Designing an antibody Fv against Leptospira ferredoxin

How can a binder cover exposed phenylalanines while also accommodating the glutamates, lysines and polar backbone around them? That is the problem posed by this largely helical site on a ferredoxin from Leptospira.

Target sequence: MSDERLFPKTIDEVILEKVRFFFLPDRTAAFVKNLVEGKVSERSLICCNSGCDVCNETIYNCYVAVKKELEKT

Starting Fv: VH: EVQLVESGGGLVQPGGSLRLSCAASGFTDSFSSDHWVRQAPGKGLEWVARIQTDLGIINYADSVKGRFTISADTSKNTAYLQMNSLRAEDTAVYYCARRVLGEDFQVFEYWGQGTLVTVSS VL: DIQMTQSPSSLSASVGDRVTITCRASQDILVNLAWYQQKPGKAPKLLIYSADTLQSGVPSRFSGSGSGTDFTLTISSLQPEDFATYYCQQTMSSSYTFGQGTKVEIK

Modelled complex:
Amino acid sequence: MSDERLFPKTIDEVILEKVRFFFLPDRTAAFVKNLVEGKVSERSLICCNSGCDVCNETIYNCYVAVKKELEKT
Amino acid sequence: EVQLVESGGGLVQPGGSLRLSCAASGFTDSFSSDHWVRQAPGKGLEWVARIQTDLGIINYADSVKGRFTISADTSKNTAYLQMNSLRAEDTAVYYCARRVLGEDFQVFEYWGQGTLVTVSS
Amino acid sequence: DIQMTQSPSSLSASVGDRVTITCRASQDILVNLAWYQQKPGKAPKLLIYSADTLQSGVPSRFSGSGSGTDFTLTISSLQPEDFATYYCQQTMSSSYTFGQGTKVEIK
């Protein structure tokens, strides 16, 4: 039997669940946290130097999902 | 009990159109992503399209861009694949699949049993 | 697009055999690779994601390894229920490309 969640998720909980949803290794959570906190630039996800799309689209989508969830709080 | 059911398959002539539905039941409101995957008779799997309404994300395989449109009606818990300008090579069983974020950091993936689309003169 | 090439296309094996299937990506995909099992007339079933992480409920005789461009699915002791077709899929980019499949048949 699972209980309804009574408190907002922490930032670490939000990150881990999105990391798993996108089938990324749990260790990716630290990198995503650095992106969310601004310690790493999201430009680091661009895969080429001539205006290409985001190189690792799955990590980018995971990062966007975390940002969007945190905006709801 | 969770269930995905595809419908809308059938026989259609080249250049024709079909709309596939993926009706979901037994799901709670949660973070999720819907996919269409097809398999030509006797052949392998080919990813076709995805939609994730929470993020506003839609993607298509190059083989279907411009001809197929994925959409969802969240009030009906149903995803759709509108297939236009159909070709013989689009003949396949079309599966829908849903990835769902569950409790306790669990992720589940559910598949329907498929619907057959046959494109022939 | 990222191309995924499986080897072999098919194989015959006996119950109890160790089976190895390989998958090669046309470019570096890190560990963004999944393995699926499909039996005739059924939808695919996810076995492994992130190259080496078993999905819940998958028997421990299945294992995955690899990173970069070369990946392996291993069945340590083949069981009767493991005769199926196996597919790899890259999960790094929005094309989500499958390999062409490997059919495992009873010898």

All structures and outcomes here come from computational prediction, not from measurement. Binder residues carry H: (heavy chain) or L: (light chain), target residues have no prefix, and numbering is sequential along each chain. Each mutant is made from and compared with the parent, the best design so far.

1. What does H:L55F do in CDR-H2? Result: It is predicted to weaken binding greatly. H:Leu55 rests against Ala65 on a target helix, whereas the mutant cannot be placed reliably. A rigid phenyl ring may be too bulky for a position so close to the helix.

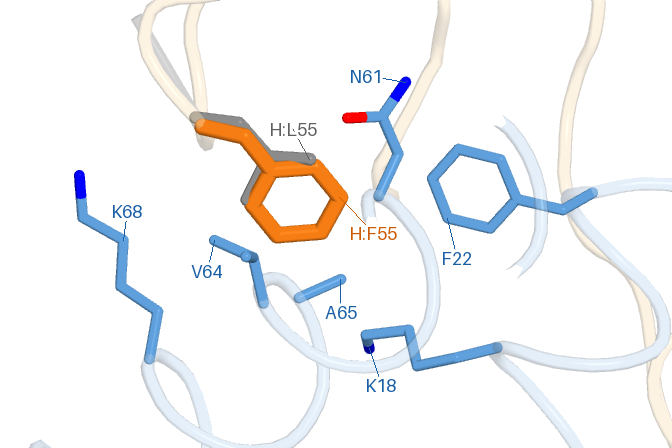
H:L55F overlaid on the parent's pose near Val64, Ala65 and Lys68, with the old side chain gray, the new one orange and target residues blue. In every panel, a dashed line is a polar contact in that particular model; a bond that most other predictions lack is treated as absent in the text.

2. What follows from L:M92Q/S93V/S94N in CDR-L3? Result: The modelled interface improves, and this mutant becomes the parent. L:Gln92 keeps methionine's packing against Asn56 and its backbone hydrogen bonds to Glu57 and Thr58, and adds a bond to the Cys55 backbone. L:Val93 packs against Glu57, which serine only grazed. L:Asn94 retains the bonds to Glu57 and also reaches Asn61, while elsewhere H:Phe31 gains contact with Ala65. The amides probably suit this polar stretch, though no single mutation can take the credit.

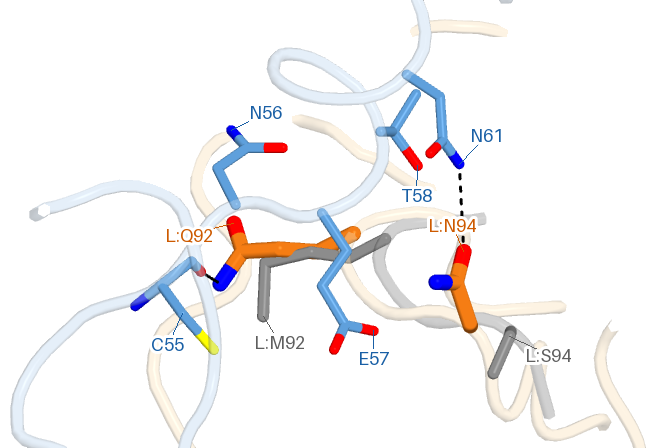
L:M92Q/S94N with Cys55, Asn56, Glu57, Thr58 and Asn61.

3. How does H:L101T in CDR-H3 fare? Result: Predicted binding weakens sharply. H:Leu101 lies against Glu17, and with threonine no dependable binding mode emerges. Leucine plausibly covers the hydrocarbon stem of the glutamate, which a shorter, beta-branched residue would reach less well.

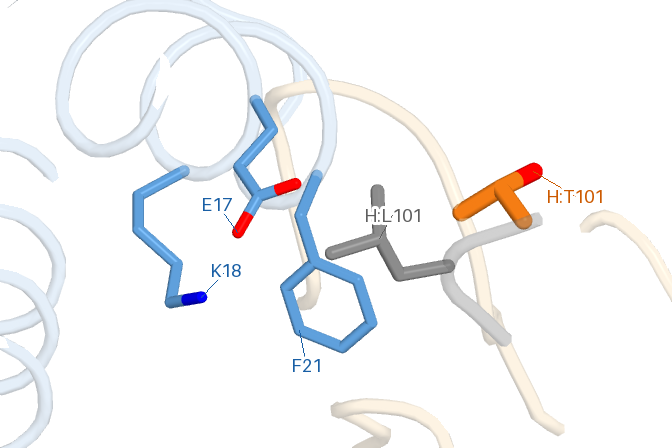
H:L101T on the parent's pose, beside Glu17, Lys18 and Phe21.

4. What happens with H:S33T in CDR-H1 and L:Y49L/Y96S in the framework and CDR-L3? Result: The modelled interface deteriorates severely. In the parent, H:Ser33 meets Phe21, L:Tyr49 meets Phe23, and L:Tyr96 brushes Thr58 and Asn61. Removing the tyrosine rings may cost packing and loop support, but the mutant's placement is too uncertain to show this.

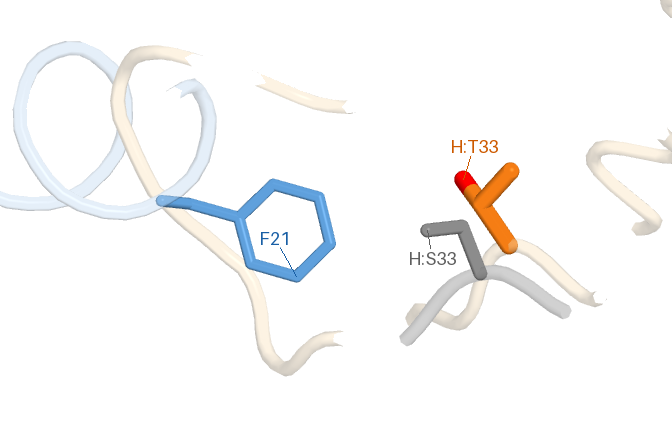
H:S33T on the parent's pose, beside Phe21.

5. What about H:V100P in CDR-H3 with L:T91R/V93L in CDR-L3? Result: Much weaker binding is predicted. H:Val100 hardly reaches Phe21, L:Thr91 bonds to Thr58 through its backbone, and L:Val93 lies against Glu57. The mutant has no trustworthy pose. Proline could distort CDR-H3, or the long, charged arginine could crowd the interface.

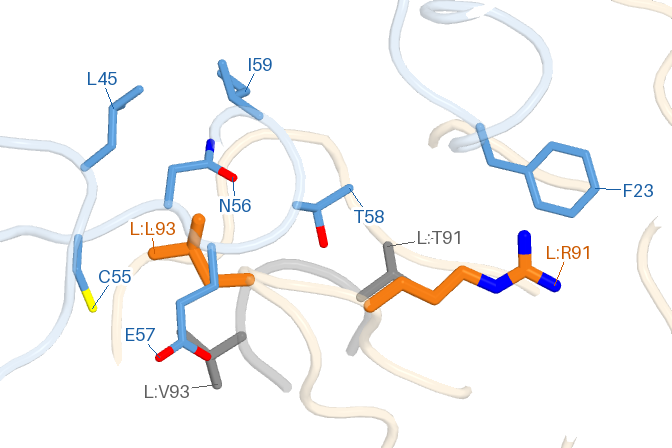
L:T91R/V93L on the parent's pose, near Phe23, Asn56, Glu57 and Thr58.

6. How do H:D54Q/I57N in CDR-H2 and framework L:Y49L act together? Result: They are predicted to weaken binding greatly. H:Asp54 skims Lys68, H:Ile57 rests on Asn61, and L:Tyr49 on Phe23; the new contacts cannot be assigned reliably. L:Y49L also appears in mutant 4, which casts suspicion on losing that ring without isolating its effect.

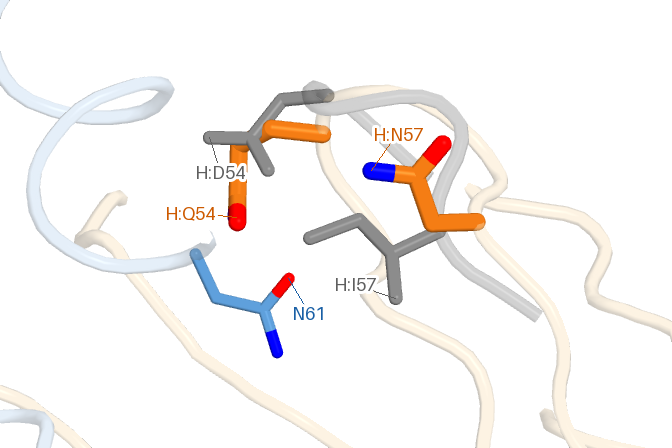
H:D54Q/I57N on the parent's pose, with Asn61.

7. What comes of H:F31I/F105L in CDR-H1 and CDR-H3, plus L:V31P in CDR-L1? Result: The modelled interface deteriorates markedly. H:Phe31 spans Lys18, Phe21, Phe22 and Ala65, but isoleucine keeps only Phe21. H:Leu105 still meets Leu16, Glu17 and Arg20, yet loses Glu13 and the backbone hydrogen bond to Arg20. L:Pro31 touches Pro25 as valine did, and H:Asp54 gains a backbone bond to Lys68. Reduced aromatic coverage is the likeliest cost.

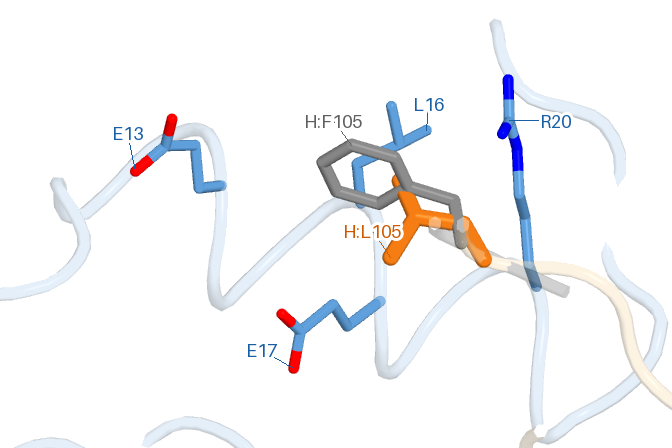
H:F105L with Glu13, Leu16, Glu17 and Arg20.

8. What is the effect of H:F31Y with L:V31P/T91I? Result: Predicted binding is essentially unchanged, so the parent stays. H:Tyr31 holds Lys18 and Phe21 but gives up Phe22 and Ala65. L:Ile91 keeps the backbone bond to Thr58 and adds packing against Phe23, L:Pro31 stays on Pro25, and H:Asp54 again bonds to Lys68. Gains and losses may cancel. Proline's acceptance here suggests that the heavy-chain mutations drove the loss in mutant 7.

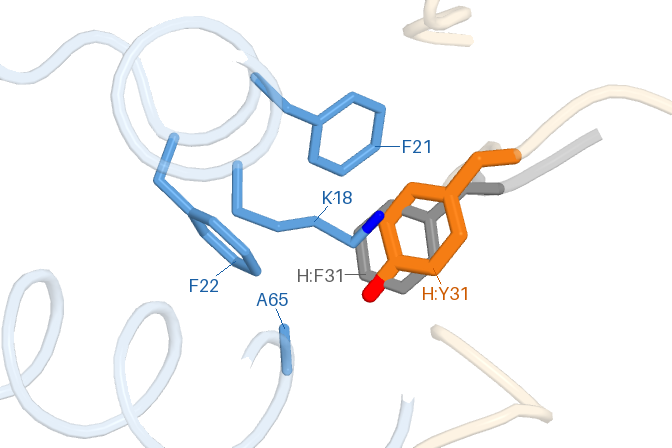
H:F31Y with Lys18, Phe21, Phe22 and Ala65.

9. What does the framework mutation L:Y49H do alone? Result: It is predicted to strengthen binding and is carried forward into the new parent. Histidine packs against Phe23 just as tyrosine did, and L:Gln92 gains packing against Cys55. A smaller ring that is still flat and aromatic may let the light chain settle better, although such similar contacts leave the reason open.

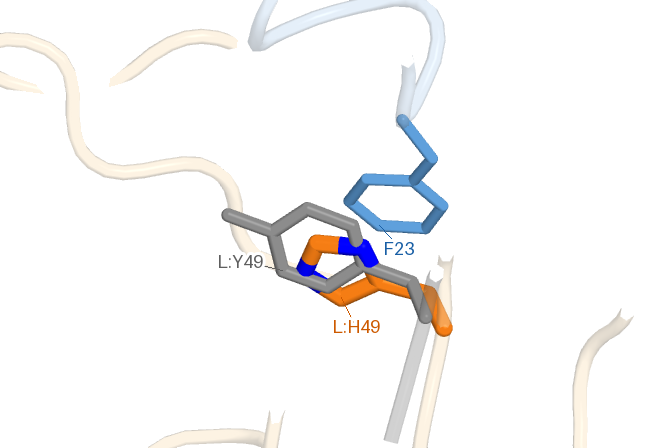
L:Y49H beside Phe23.

10. How does H:Q52Y in CDR-H2 fare with L:D28Q/V31I in CDR-L1? Result: The modelled interface deteriorates. H:Tyr52 packs against Phe21 and Phe22, which glutamine scarcely reached. L:Ile31 keeps Pro25, while L:Gln28 loses aspartate's faint contact with Val54. Meanwhile, L:Gln92 loses its backbone-to-backbone bonds with Glu57 and Thr58, and L:Asn94 its bond to Asn61. The added packing apparently fails to repay the disturbance to CDR-L3.

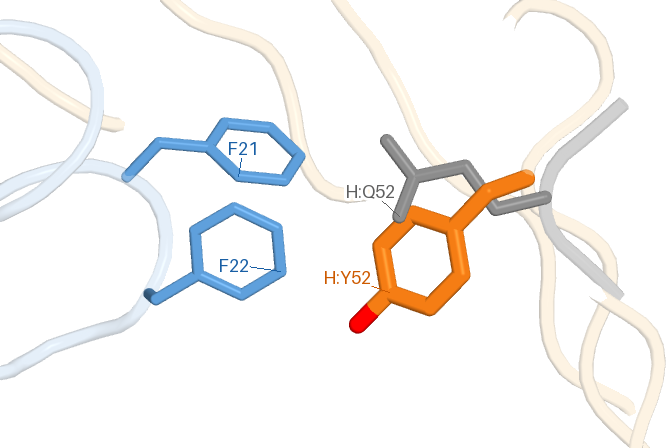
H:Q52Y with Phe21 and Phe22.

11. What does H:S32D do in CDR-H1? Result: Predicted binding falls steeply. H:Ser32 only brushes Phe21, and the mutant finds no convincing pose. A carboxylate may be costly to shield from water beside this nonpolar ring.

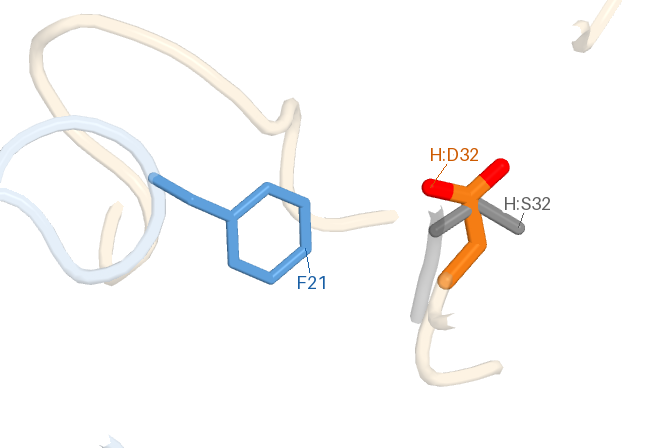
H:S32D on the parent's pose, beside Phe21.

12. What follows from H:L55I/R99Y in CDR-H2 and CDR-H3, with L:N32H in CDR-L1? Result: The modelled interface deteriorates greatly. In the parent, H:Leu55 contacts Ala65 and Lys68, and L:Asn32 grazes Leu24 and Asn56. H:Arg99 lies against Phe21 and Phe23 while hydrogen bonding to the Phe21 backbone. Losing that dual role is a plausible cause, but the mutant's pose is unresolved and the other mutations may contribute.

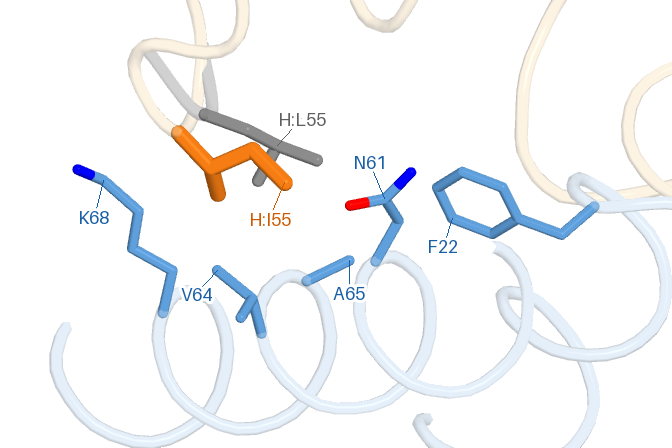
H:L55I on the parent's pose, near Phe22, Ala65 and Lys68.

13. What about L:Q27Y in CDR-L1? Result: It is predicted to weaken binding severely. L:Gln27 has no consistent contact with the target, yet the tyrosine mutant cannot be positioned with confidence. The contacts do not explain this outcome.

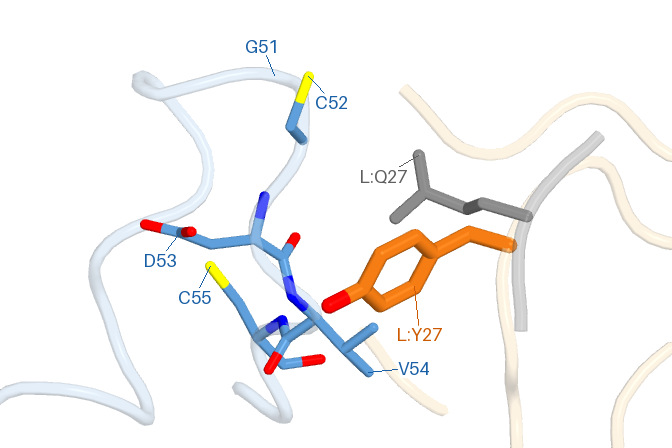
L:Q27Y on the parent's pose, near Cys52, Asp53, Val54 and Cys55.

14. How does H:R99L behave on its own? Result: Binding is expected to be far weaker, and no reliable complex emerges. Leucine could offer Phe21 and Phe23 a nonpolar surface, but its side chain cannot donate arginine's hydrogen bond to the Phe21 backbone. Together with mutant 12, this suggests that arginine's reach and flat, hydrogen-bonding tip both matter.

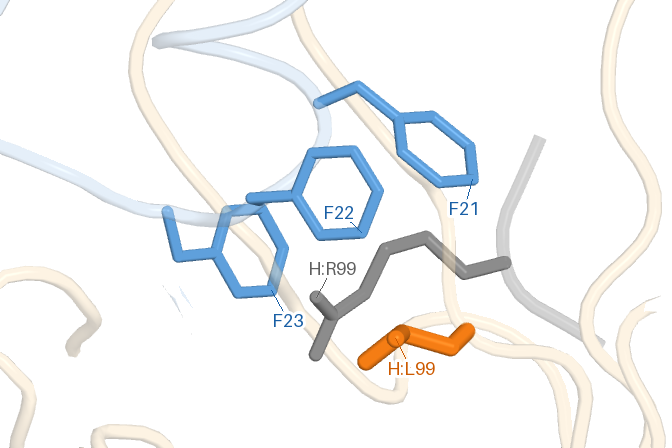
H:R99L on the parent's pose, with Phe21, Phe22 and Phe23.

15. What happens with H:F31P in CDR-H1? Result: The modelled interface deteriorates sharply. Where phenylalanine covers Lys18, Phe21 and Phe22, proline just skims Phe21. The pose shifts, and H:Leu101 loses its own contact with Phe21. Proline removes the aromatic ring and may also reshape the loop.

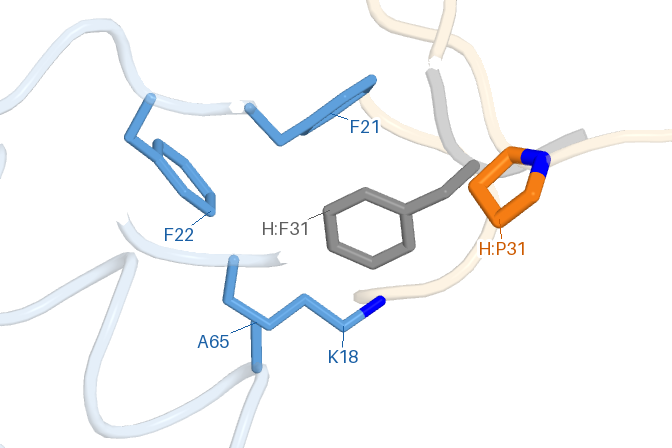
H:F31P with Lys18, Phe21, Phe22 and Ala65.

16. What does H:F31V do at the same position? Result: A large loss of binding strength is predicted. Phenylalanine's packing against Lys18, Phe21 and Phe22 gives way to an uncertain pose. With isoleucine, proline and valine all in poor mutants and tyrosine in a neutral one, hydrophobicity alone seems insufficient without a broad aromatic face.

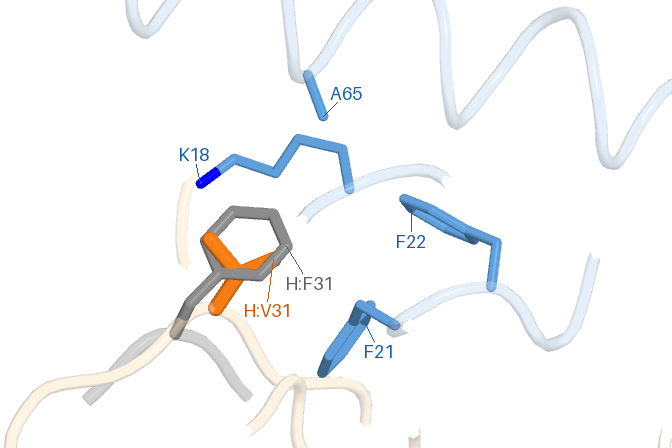
H:F31V on the parent's pose, with Lys18, Phe21, Phe22 and Ala65.

17. How does H:L101I combine with L:V31A/T91R? Result: The modelled interface deteriorates drastically, leaving no dependable pose. In the parent, H:Leu101 covers Glu17 and Phe21, L:Val31 meets Pro25, and L:Thr91 bonds to Thr58. Beta-branching at H:101 recalls mutant 3, arginine at L:91 recalls mutant 5, and alanine offers Pro25 less surface. Any of these could contribute.

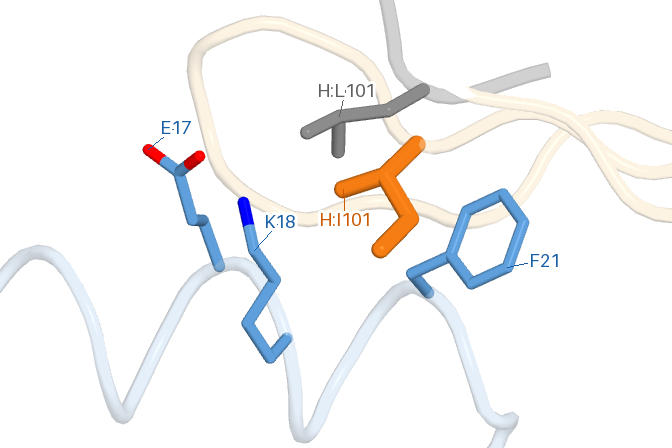
H:L101I on the parent's pose, beside Glu17, Lys18 and Phe21.

The best design overall is mutant 9, carrying L:Y49H/M92Q/S93V/S94N and an unchanged heavy chain. Its modelled interface is much better than the starting one, and is predicted with moderate confidence.

Final Fv: VH: EVQLVESGGGLVQPGGSLRLSCAASGFTDSFSSDHWVRQAPGKGLEWVARIQTDLGIINYADSVKGRFTISADTSKNTAYLQMNSLRAEDTAVYYCARRVLGEDFQVFEYWGQGTLVTVSS VL: DIQMTQSPSSLSASVGDRVTITCRASQDILVNLAWYQQKPGKAPKLLIHSADTLQSGVPSRFSGSGSGTDFTLTISSLQPEDFATYYCQQTQVNSYTFGQGTKVEIK

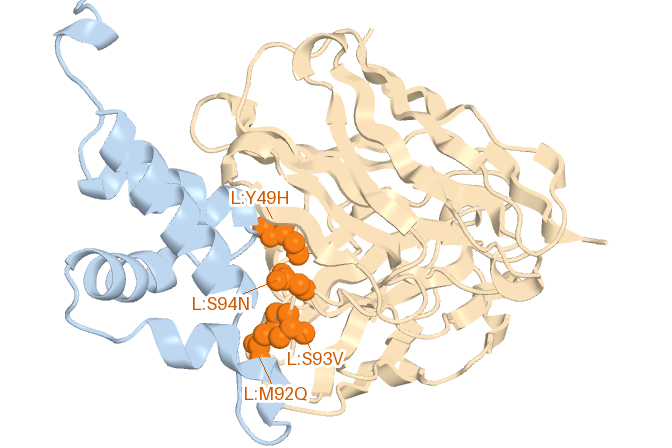
The final complex, with the target pale blue, the binder pale orange and side chains that differ from the start as orange spheres.

What does this target want from a binder? Around Phe21, Phe22 and Phe23, the predictions favor an aromatic ring at H:31, arginine at H:99 and histidine over tyrosine at L:49, with H:Val107 and L:Leu46 adding nonpolar packing. Along the helices, they favor leucine at H:55 and H:101 and, less certainly, phenylalanine at H:105. From Cys55 to Asn61, they favor L:Gln92, L:Val93 and L:Asn94 as a set, with amide side chains supplementing backbone hydrogen bonds.

The predictions argue against small aliphatic residues at H:31, aspartate at H:32, phenylalanine at H:55, beta-branching at H:101 and tyrosine at L:27. Leucine at L:49, arginine at L:91 and added bulk that disturbs the hydrogen bonds of CDR-L3 are also suspect, though each appears only alongside other mutations.